Designing a nanobody against an archaeal core-binding domain

A binder at this site faces a mixed surface, where acidic and basic side chains lie beside small hydrophobic groups and exposed backbone. Polar groups that lose their water on binding need new partners, so shape, charge and hydrogen bonding have to be matched together. The target is a core-binding (CB) domain-containing protein from a Candidatus Bathyarchaeota archaeon, and the binder is a 113-residue nanobody. All complexes here are computed models, and the outcomes are predictions drawn from them rather than measurements.

Target sequence, possibly one domain of the protein: MGRAKYGYLLQDIDIKRWYENVARGSEVTADVYLRRLGAFCKHFKLKPKRLVALGEDELYNLLLDYVSALERAGRAGSYIESALKAVKSWLAHNGIEIRRRIKIRGARDTPSLTVDQNFRGMIP

Starting nanobody: DVQLVESGGGLVQPGGSLRLSCAASESIIKKHGMAWYRQGPGEQRELVAVILRSGGTDYADSVKGRFTISRDNAKNMVYLLMSNLRPEDTAVYYCNRGNNKPWGQGTQVTVSS

Computed backbone of the complex, before any changes:
Amino acid sequence: MGRAKYGYLLQDIDIKRWYENVARGSEVTADVYLRRLGAFCKHFKLKPKRLVALGEDELYNLLLDYVSALERAGRAGSYIESALKAVKSWLAHNGIEIRRRIKIRGARDTPSLTVDQNFRGMIP
Amino acid sequence: DVQLVESGGGLVQPGGSLRLSCAASESIIKKHGMAWYRQGPGEQRELVAVILRSGGTDYADSVKGRFTISRDNAKNMVYLLMSNLRPEDTAVYYCNRGNNKPWGQGTQVTVSS
């Protein structure tokens, strides 16, 4: 029941616009991002649009706290990375950039993807 | 450094209305989401309403249907129209572009018979 759990979020036009924009790059990514954003917001009992009203320091601290909570719950680093990417994607859609880096135990920092690294994955 | 000045508060009877205004010193309102917060006596500051850059809005459950956030980008103004006011709406109201310092002085709203 992947997308169905948080599908109600798409009833909000602002969230739907974000989702559809991500989906232009990858529908799989958009579905993952929706689930991760939903879980983040549920964890803190915040609605996605209310995140936009938080200060940049407060948002950074929430992201740090979420990483710590997910690590204590035994989540894989790749899951935690996708959660951060999803929340940051929503924030960026609303003009908010979290510039300070957030490290995750047991996961590599997100590397820059290059054409060489994408060579085997480029499928028309 | 951006300064935000809240105004429009006052004493009002239950069921009454007020319009709060937030003036920005620079043209930042169109670049960011803006929000109203309130802080009652002995309480933590809480989010009341938010307006996104897109114009989309959201409200705390306690004020939904009674309060309307809006903005005028040309005038660098954000507004909070408060209707059907209740005693529990009594608080100092602040506007900000997130929970970032500095906060303005706020504007007091008192709802009392």

Numbering runs sequentially along each chain, with no antibody scheme. Each variant is made from the baseline, the best design up to that point, and all mutations are in the binder.

V50Y changes a CDR2 valine that rests against target A53. Relative to the baseline, it is predicted to reduce binding. The variant has no reliable bound arrangement, perhaps because the ring is too large for the space that valine occupies.

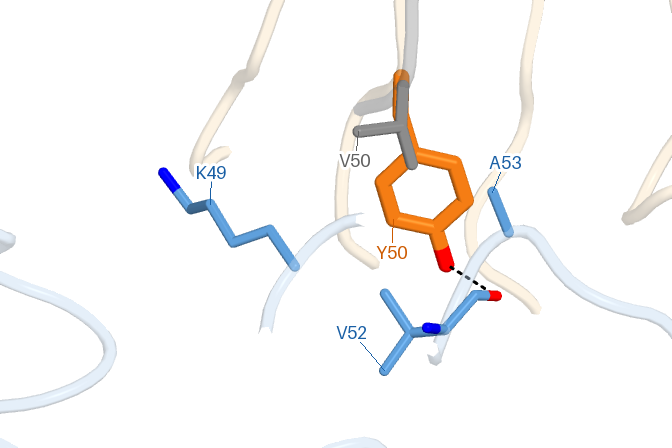
V50Y near target K49, V52 and A53, with the old side chain gray, the new one orange and target residues blue. The close-ups each come from a single predicted structure, whose polar contacts are dashed; only those that persist from model to model count as bonds in the text.

G56S, D58E and Y59L come together in CDR2. Binder G56 grazes target D14 and K49, D58 forms salt bridges with target K47 and R50, and the Y59 backbone hydrogen-bonds to that same arginine. Applied to the baseline, the set disfavors predicted binding. No dependable complex emerges, and the individual effects cannot be separated.

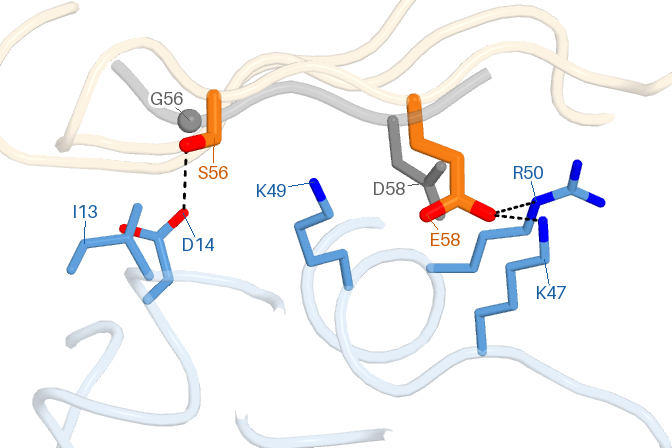
D58E and G56S with target I13, D14, K47, K49 and R50.

N100S shortens a CDR3 asparagine that hydrogen-bonds to the backbone of target E56. The predicted call is little change in binding, and the baseline stays. Serine makes no steady contact, and binder D58 stops packing against target K47, which suggests that neither lost interaction matters much here.

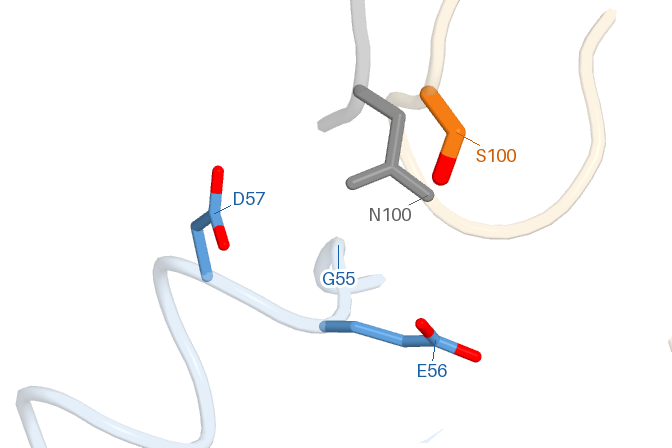
N100S beside target G55, E56 and D57.

G98I adds a branched side chain where CDR3 skims target A53, L54 and G55. Predicted affinity is lower than the baseline's. The placement becomes uncertain, possibly because the loop passes too close to the target to admit isoleucine.

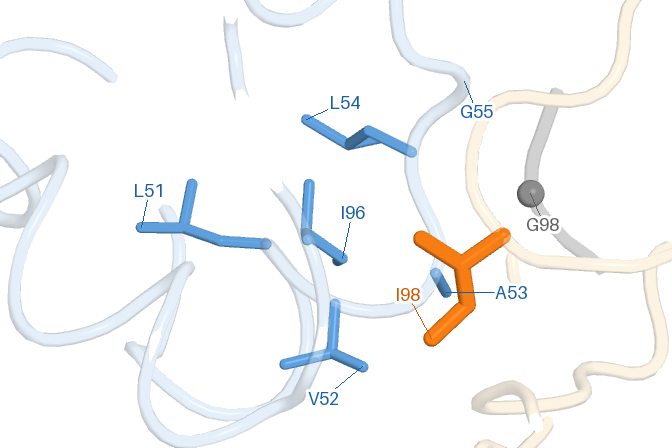
G98I laid onto the baseline pose, near target V52, A53, L54 and G55.

L52E, D58W and N99Y span CDR2 and CDR3. Binder L52 lies against target D14, K49 and V52, while D58 pairs with target K47 and R50. Binder N99 bonds backbone to backbone with target A53 and also hydrogen-bonds to target E58. Together the changes decrease modelled affinity, leaving no clear pose. An acid beside target D14 and the removal of salt bridges are both plausible causes.

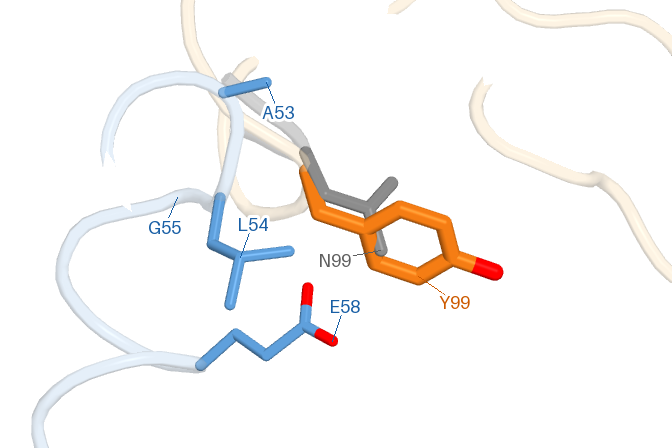
N99Y laid onto the baseline pose, with target A53, L54, G55 and E58.

D58N, Y59E and N100D rearrange charge at positions that contact target K47, K49, R50 and the E56 backbone. What this variant does to predicted binding is reduce it. Its contacts cannot be read reliably. Neutralizing binder D58 beside a basic patch may contribute, though that mutation is not isolated.

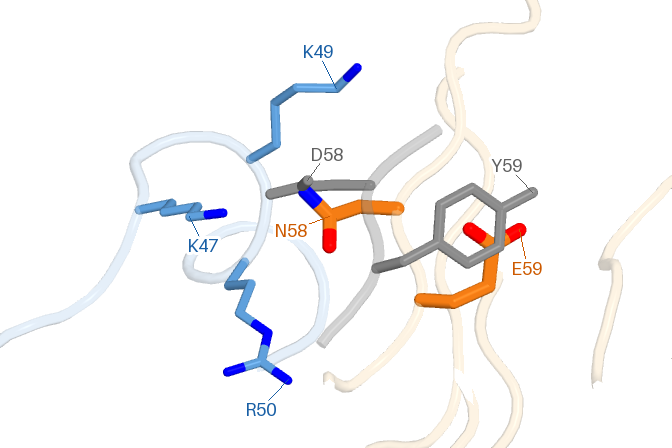
D58N and Y59E with target K47, K49 and R50.

G33A adds a methyl group to a CDR1 glycine in slight contact with target V52. Applied to the baseline, it favors predicted binding and is carried forward. Alanine still only brushes that valine, and binder D58 loses its salt bridge to target R50, so the contacts do not explain the gain. Alanine may restrict the loop to a useful shape.

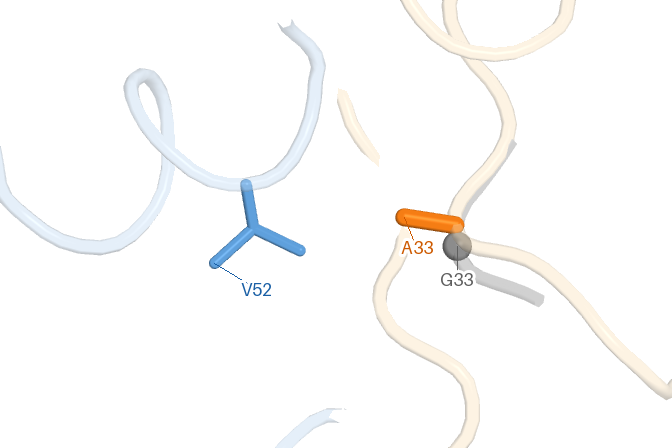
G33A next to target V52.

G56T replaces the CDR2 glycine that grazes target D14 and K49. The predicted call is reduced binding, with no well-defined complex. With its present neighbors, the loop may have trouble accommodating a branched residue.

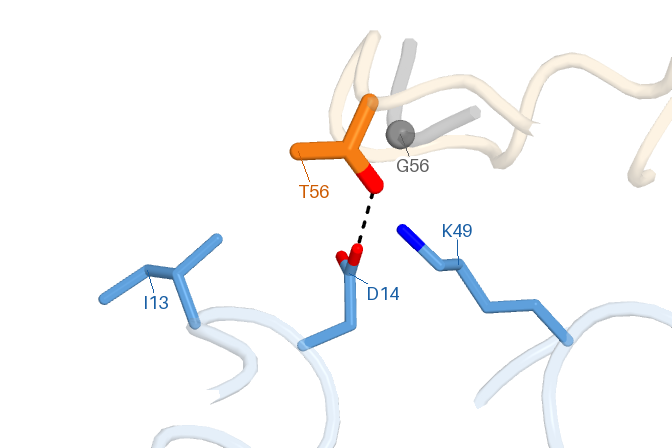
G56T with target I13, D14 and K49.

A33R, N99F and N100L alter residues that respectively brush target V52, bond to the target A53 backbone, and skim target G55 and E56. Predicted affinity is far lower than the baseline's, and the binder finds no convincing position. Crowding at binder position 33 or the loss of polar side chains in CDR3 could be responsible.

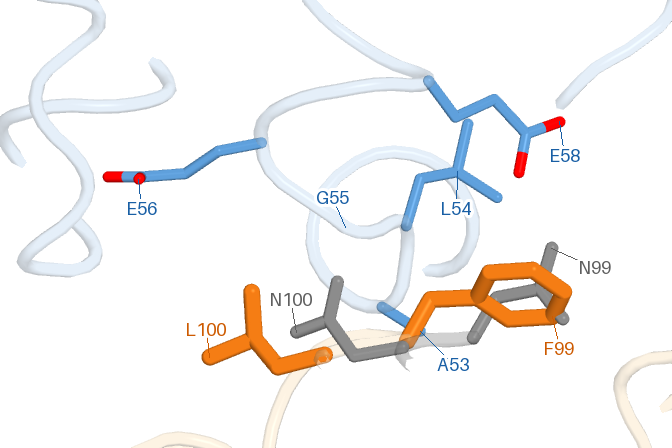
N99F and N100L with target A53, L54, G55, E56 and E58.

V50G removes a side chain that now rests on target R50 and A53. The change sharply decreases computed affinity, and no trustworthy pose remains. Since tyrosine also loses here, the position seems to need a modest hydrophobic group that fills the space without crowding it.

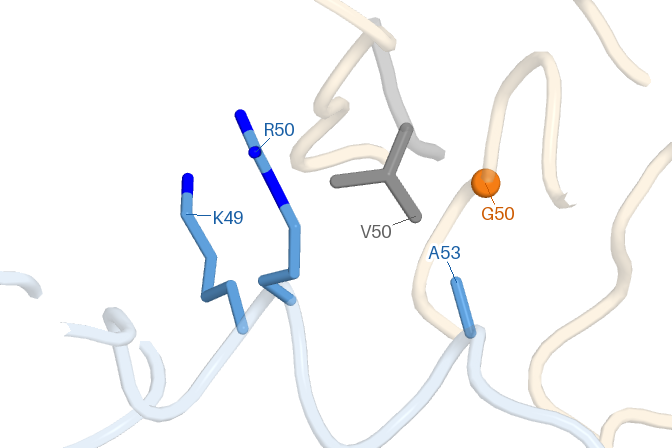
V50G opposite target K49, R50 and A53.

S54G, T57Y and D58E all fall in CDR2. Binder S54 hydrogen-bonds to target D14, the T57 backbone bonds to target K49, and D58 forms a salt bridge with target K47. The variant is predicted to improve binding, and all three mutations join the baseline. The G54 backbone now bonds to target R17, Y57 keeps the existing backbone bond, and binder E58 pairs with both target K47 and K49. Elsewhere, the binder G56 backbone bonds to target D14, L52 trades target V52 for W90, and N100 settles against target G55. Glutamate's reach and glycine's flexibility may seat the loop better, but no single mutation can be credited.

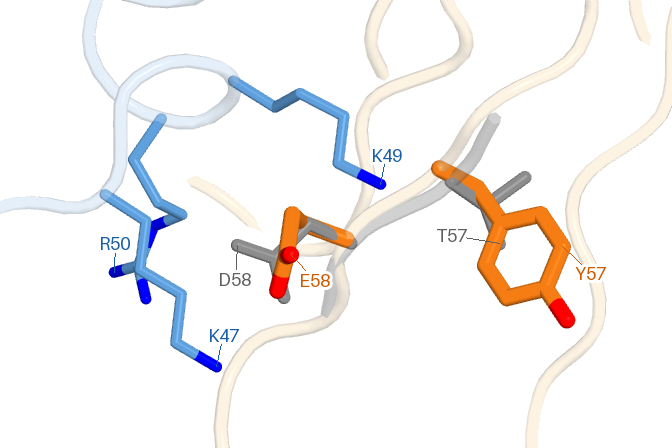
D58E and T57Y with target K47, K49 and R50, the old binder laid onto the new pose.

R53G, G54V and G56I alter the CDR2 turn. Binder R53 bonds to the backbone of target H93 and lies against N94, while the G54 and G56 backbones bond to target R17 and D14 respectively. Applied to the baseline, the set strongly disfavors predicted binding. No reliable complex results, perhaps because the arginine contacts go just as branched residues strain the turn.

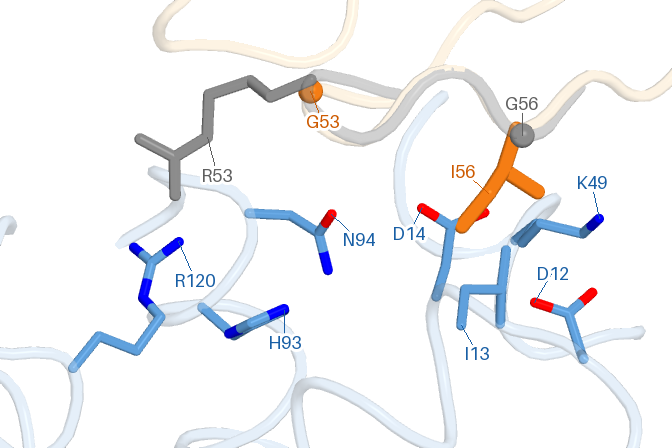
G56I and R53G laid onto the baseline pose, near target D12, D14, H93 and N94.

L52E alone replaces the leucine lying against target D14, K49 and W90. The predicted call is greatly reduced binding, without a settled pose. A likely reason is that a partly buried carboxylate is costly to strip of water and repels target D14, despite the nearby lysine.

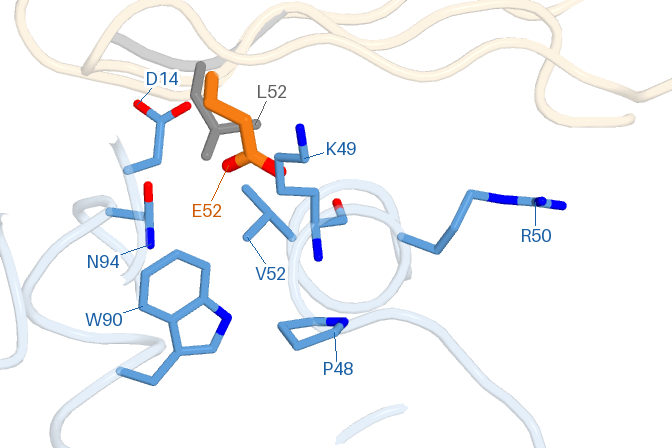
L52E laid onto the baseline pose, among target D14, K49, V52 and W90.

R53N shortens the arginine that bonds to the target H93 backbone and leans on N94. Predicted affinity is far lower than the baseline's. Asparagine makes only faint contact with those residues, suggesting that polarity alone is insufficient and that arginine's reach, and perhaps its charge, matters.

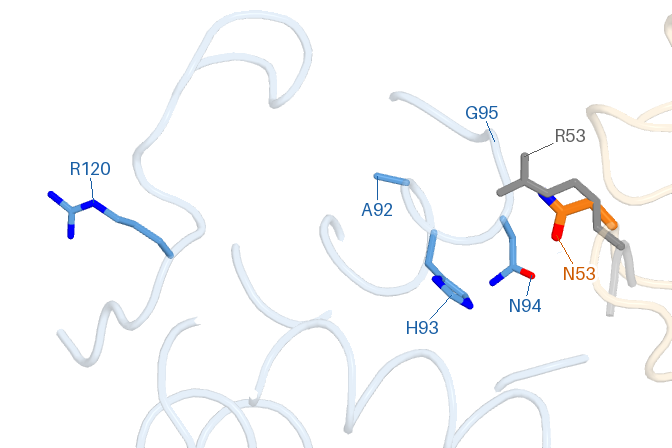
R53N with target A92, H93, N94, G95 and R120.

N99L changes the CDR3 residue whose backbone bonds to that of target A53. The change greatly decreases expected affinity, and the docking becomes uncertain. Leucine could in principle make the same backbone bond, so that contact does not explain the loss. Asparagine may support the loop shape that presents it.

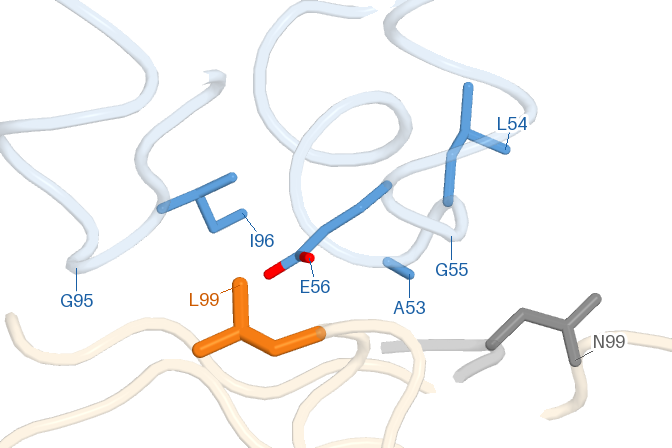
N99L laid onto the baseline pose, near target A53, L54, G55 and E56.

K31R, L52T and G56T span CDR1 and CDR2. Binder K31 has no steady contact, L52 lies against target D14, K49 and W90, and the G56 backbone bonds to target D14. What this variant does to predicted binding is improve it greatly, and it becomes the baseline. T52 hydrogen-bonds to target D14 while still touching K49, T56 bonds to and rests against target D12, and R31 only grazes target N94 and G95. Binder A33 gains packing and a backbone bond with target N94, and R53 adds a bond to target H93.

The threonine hydroxyls plausibly suit the aspartates because they donate hydrogen bonds without adding negative charge. G56T alone loses on an earlier baseline, so its effect may depend on neighbors such as T52 or G54. The gain can only be assigned to the combination.

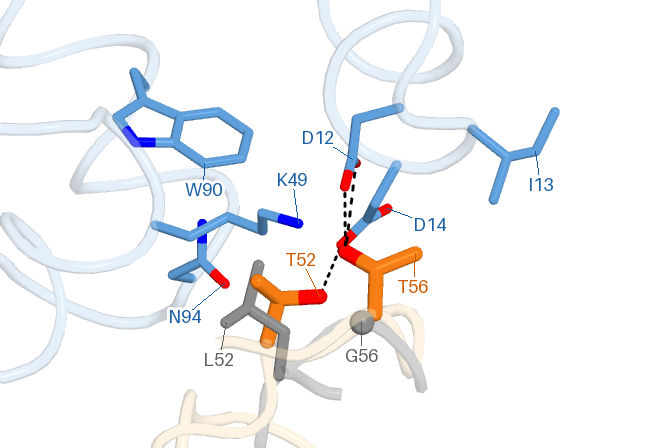
L52T and G56T with target D12, D14, K49, W90 and N94.

T52V, G54R and N99T change residues that hydrogen-bond to the target: T52 to target D14, the G54 backbone to target D14 and R17, and the N99 backbone to target A53. Applied to the baseline, they strongly disfavor modelled binding and leave no dependable pose. Valine lacks threonine's hydroxyl, and arginine could distort the turn or repel target R17, but the causes are not separated.

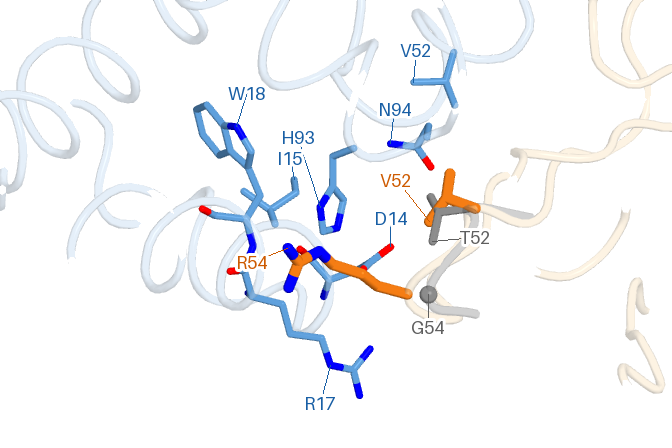
T52V and G54R laid onto the baseline pose, near target D14, R17, W18 and N94.

T52W, G98K and N100Y each add bulk. Binder T52 contacts target D14 and K49, G98 skims target V52 through L54, and N100 rests on target G55 and bonds to the E56 backbone. The predicted call is much weaker binding. The complex is poorly defined, with overcrowding a reasonable guess at the cause.

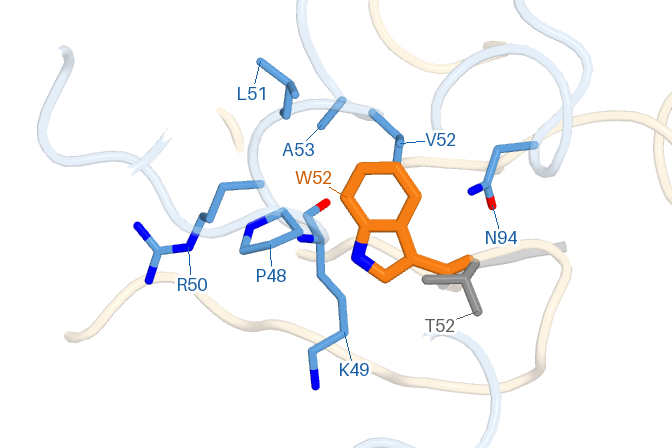
T52W laid onto the baseline pose, near target P48, K49, V52 and N94.

The best design overall is the one produced by K31R, L52T and G56T, which also carries G33A, S54G, T57Y and D58E. Its predicted binding is far better than the starting nanobody's, and its interface is modelled with confidence.

Final sequence: DVQLVESGGGLVQPGGSLRLSCAASESIIKRHAMAWYRQGPGEQRELVAVITRGGTYEYADSVKGRFTISRDNAKNMVYLLMSNLRPEDTAVYYCNRGNNKPWGQGTQVTVSS

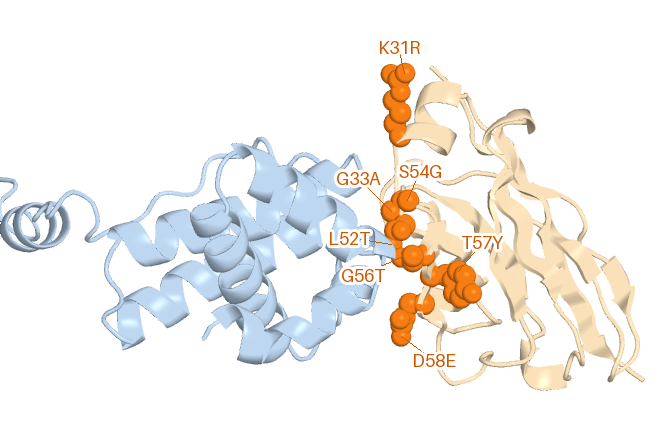
The whole final complex, with the target pale blue, the binder pale orange and side chains that differ from the start as orange spheres.

The predictions favor an interface carried mainly by CDR2 and matched to each patch of the target. Facing target D12, D14 and R17, they favor small hydroxyl-bearing side chains at binder 52 and 56, taken together, with glycine at 54 offering its backbone. Facing target K47, K49 and R50, they favor an acid at binder 58, flanked by backbone bonds from 57 and 59. Target H93 and N94 are best served by the long arginine at binder 53, while binder H32 and a small A33 engage target G95 and N94.

Around target A53, the favored design keeps a compact hydrophobic V50, supported by framework L47 and a hydrogen bond from Y37, neither of which is varied here. In CDR3 it keeps G98 and N99, while position 100 tolerates serine in the starting design. The predictions argue against an acid at binder 52, a short replacement for R53, either a ring or a gap at 50, bulk at 98 and a hydrophobic residue at 99. They also favor judging CDR2 mutations in combination, since one that loses alone can belong to a much better loop.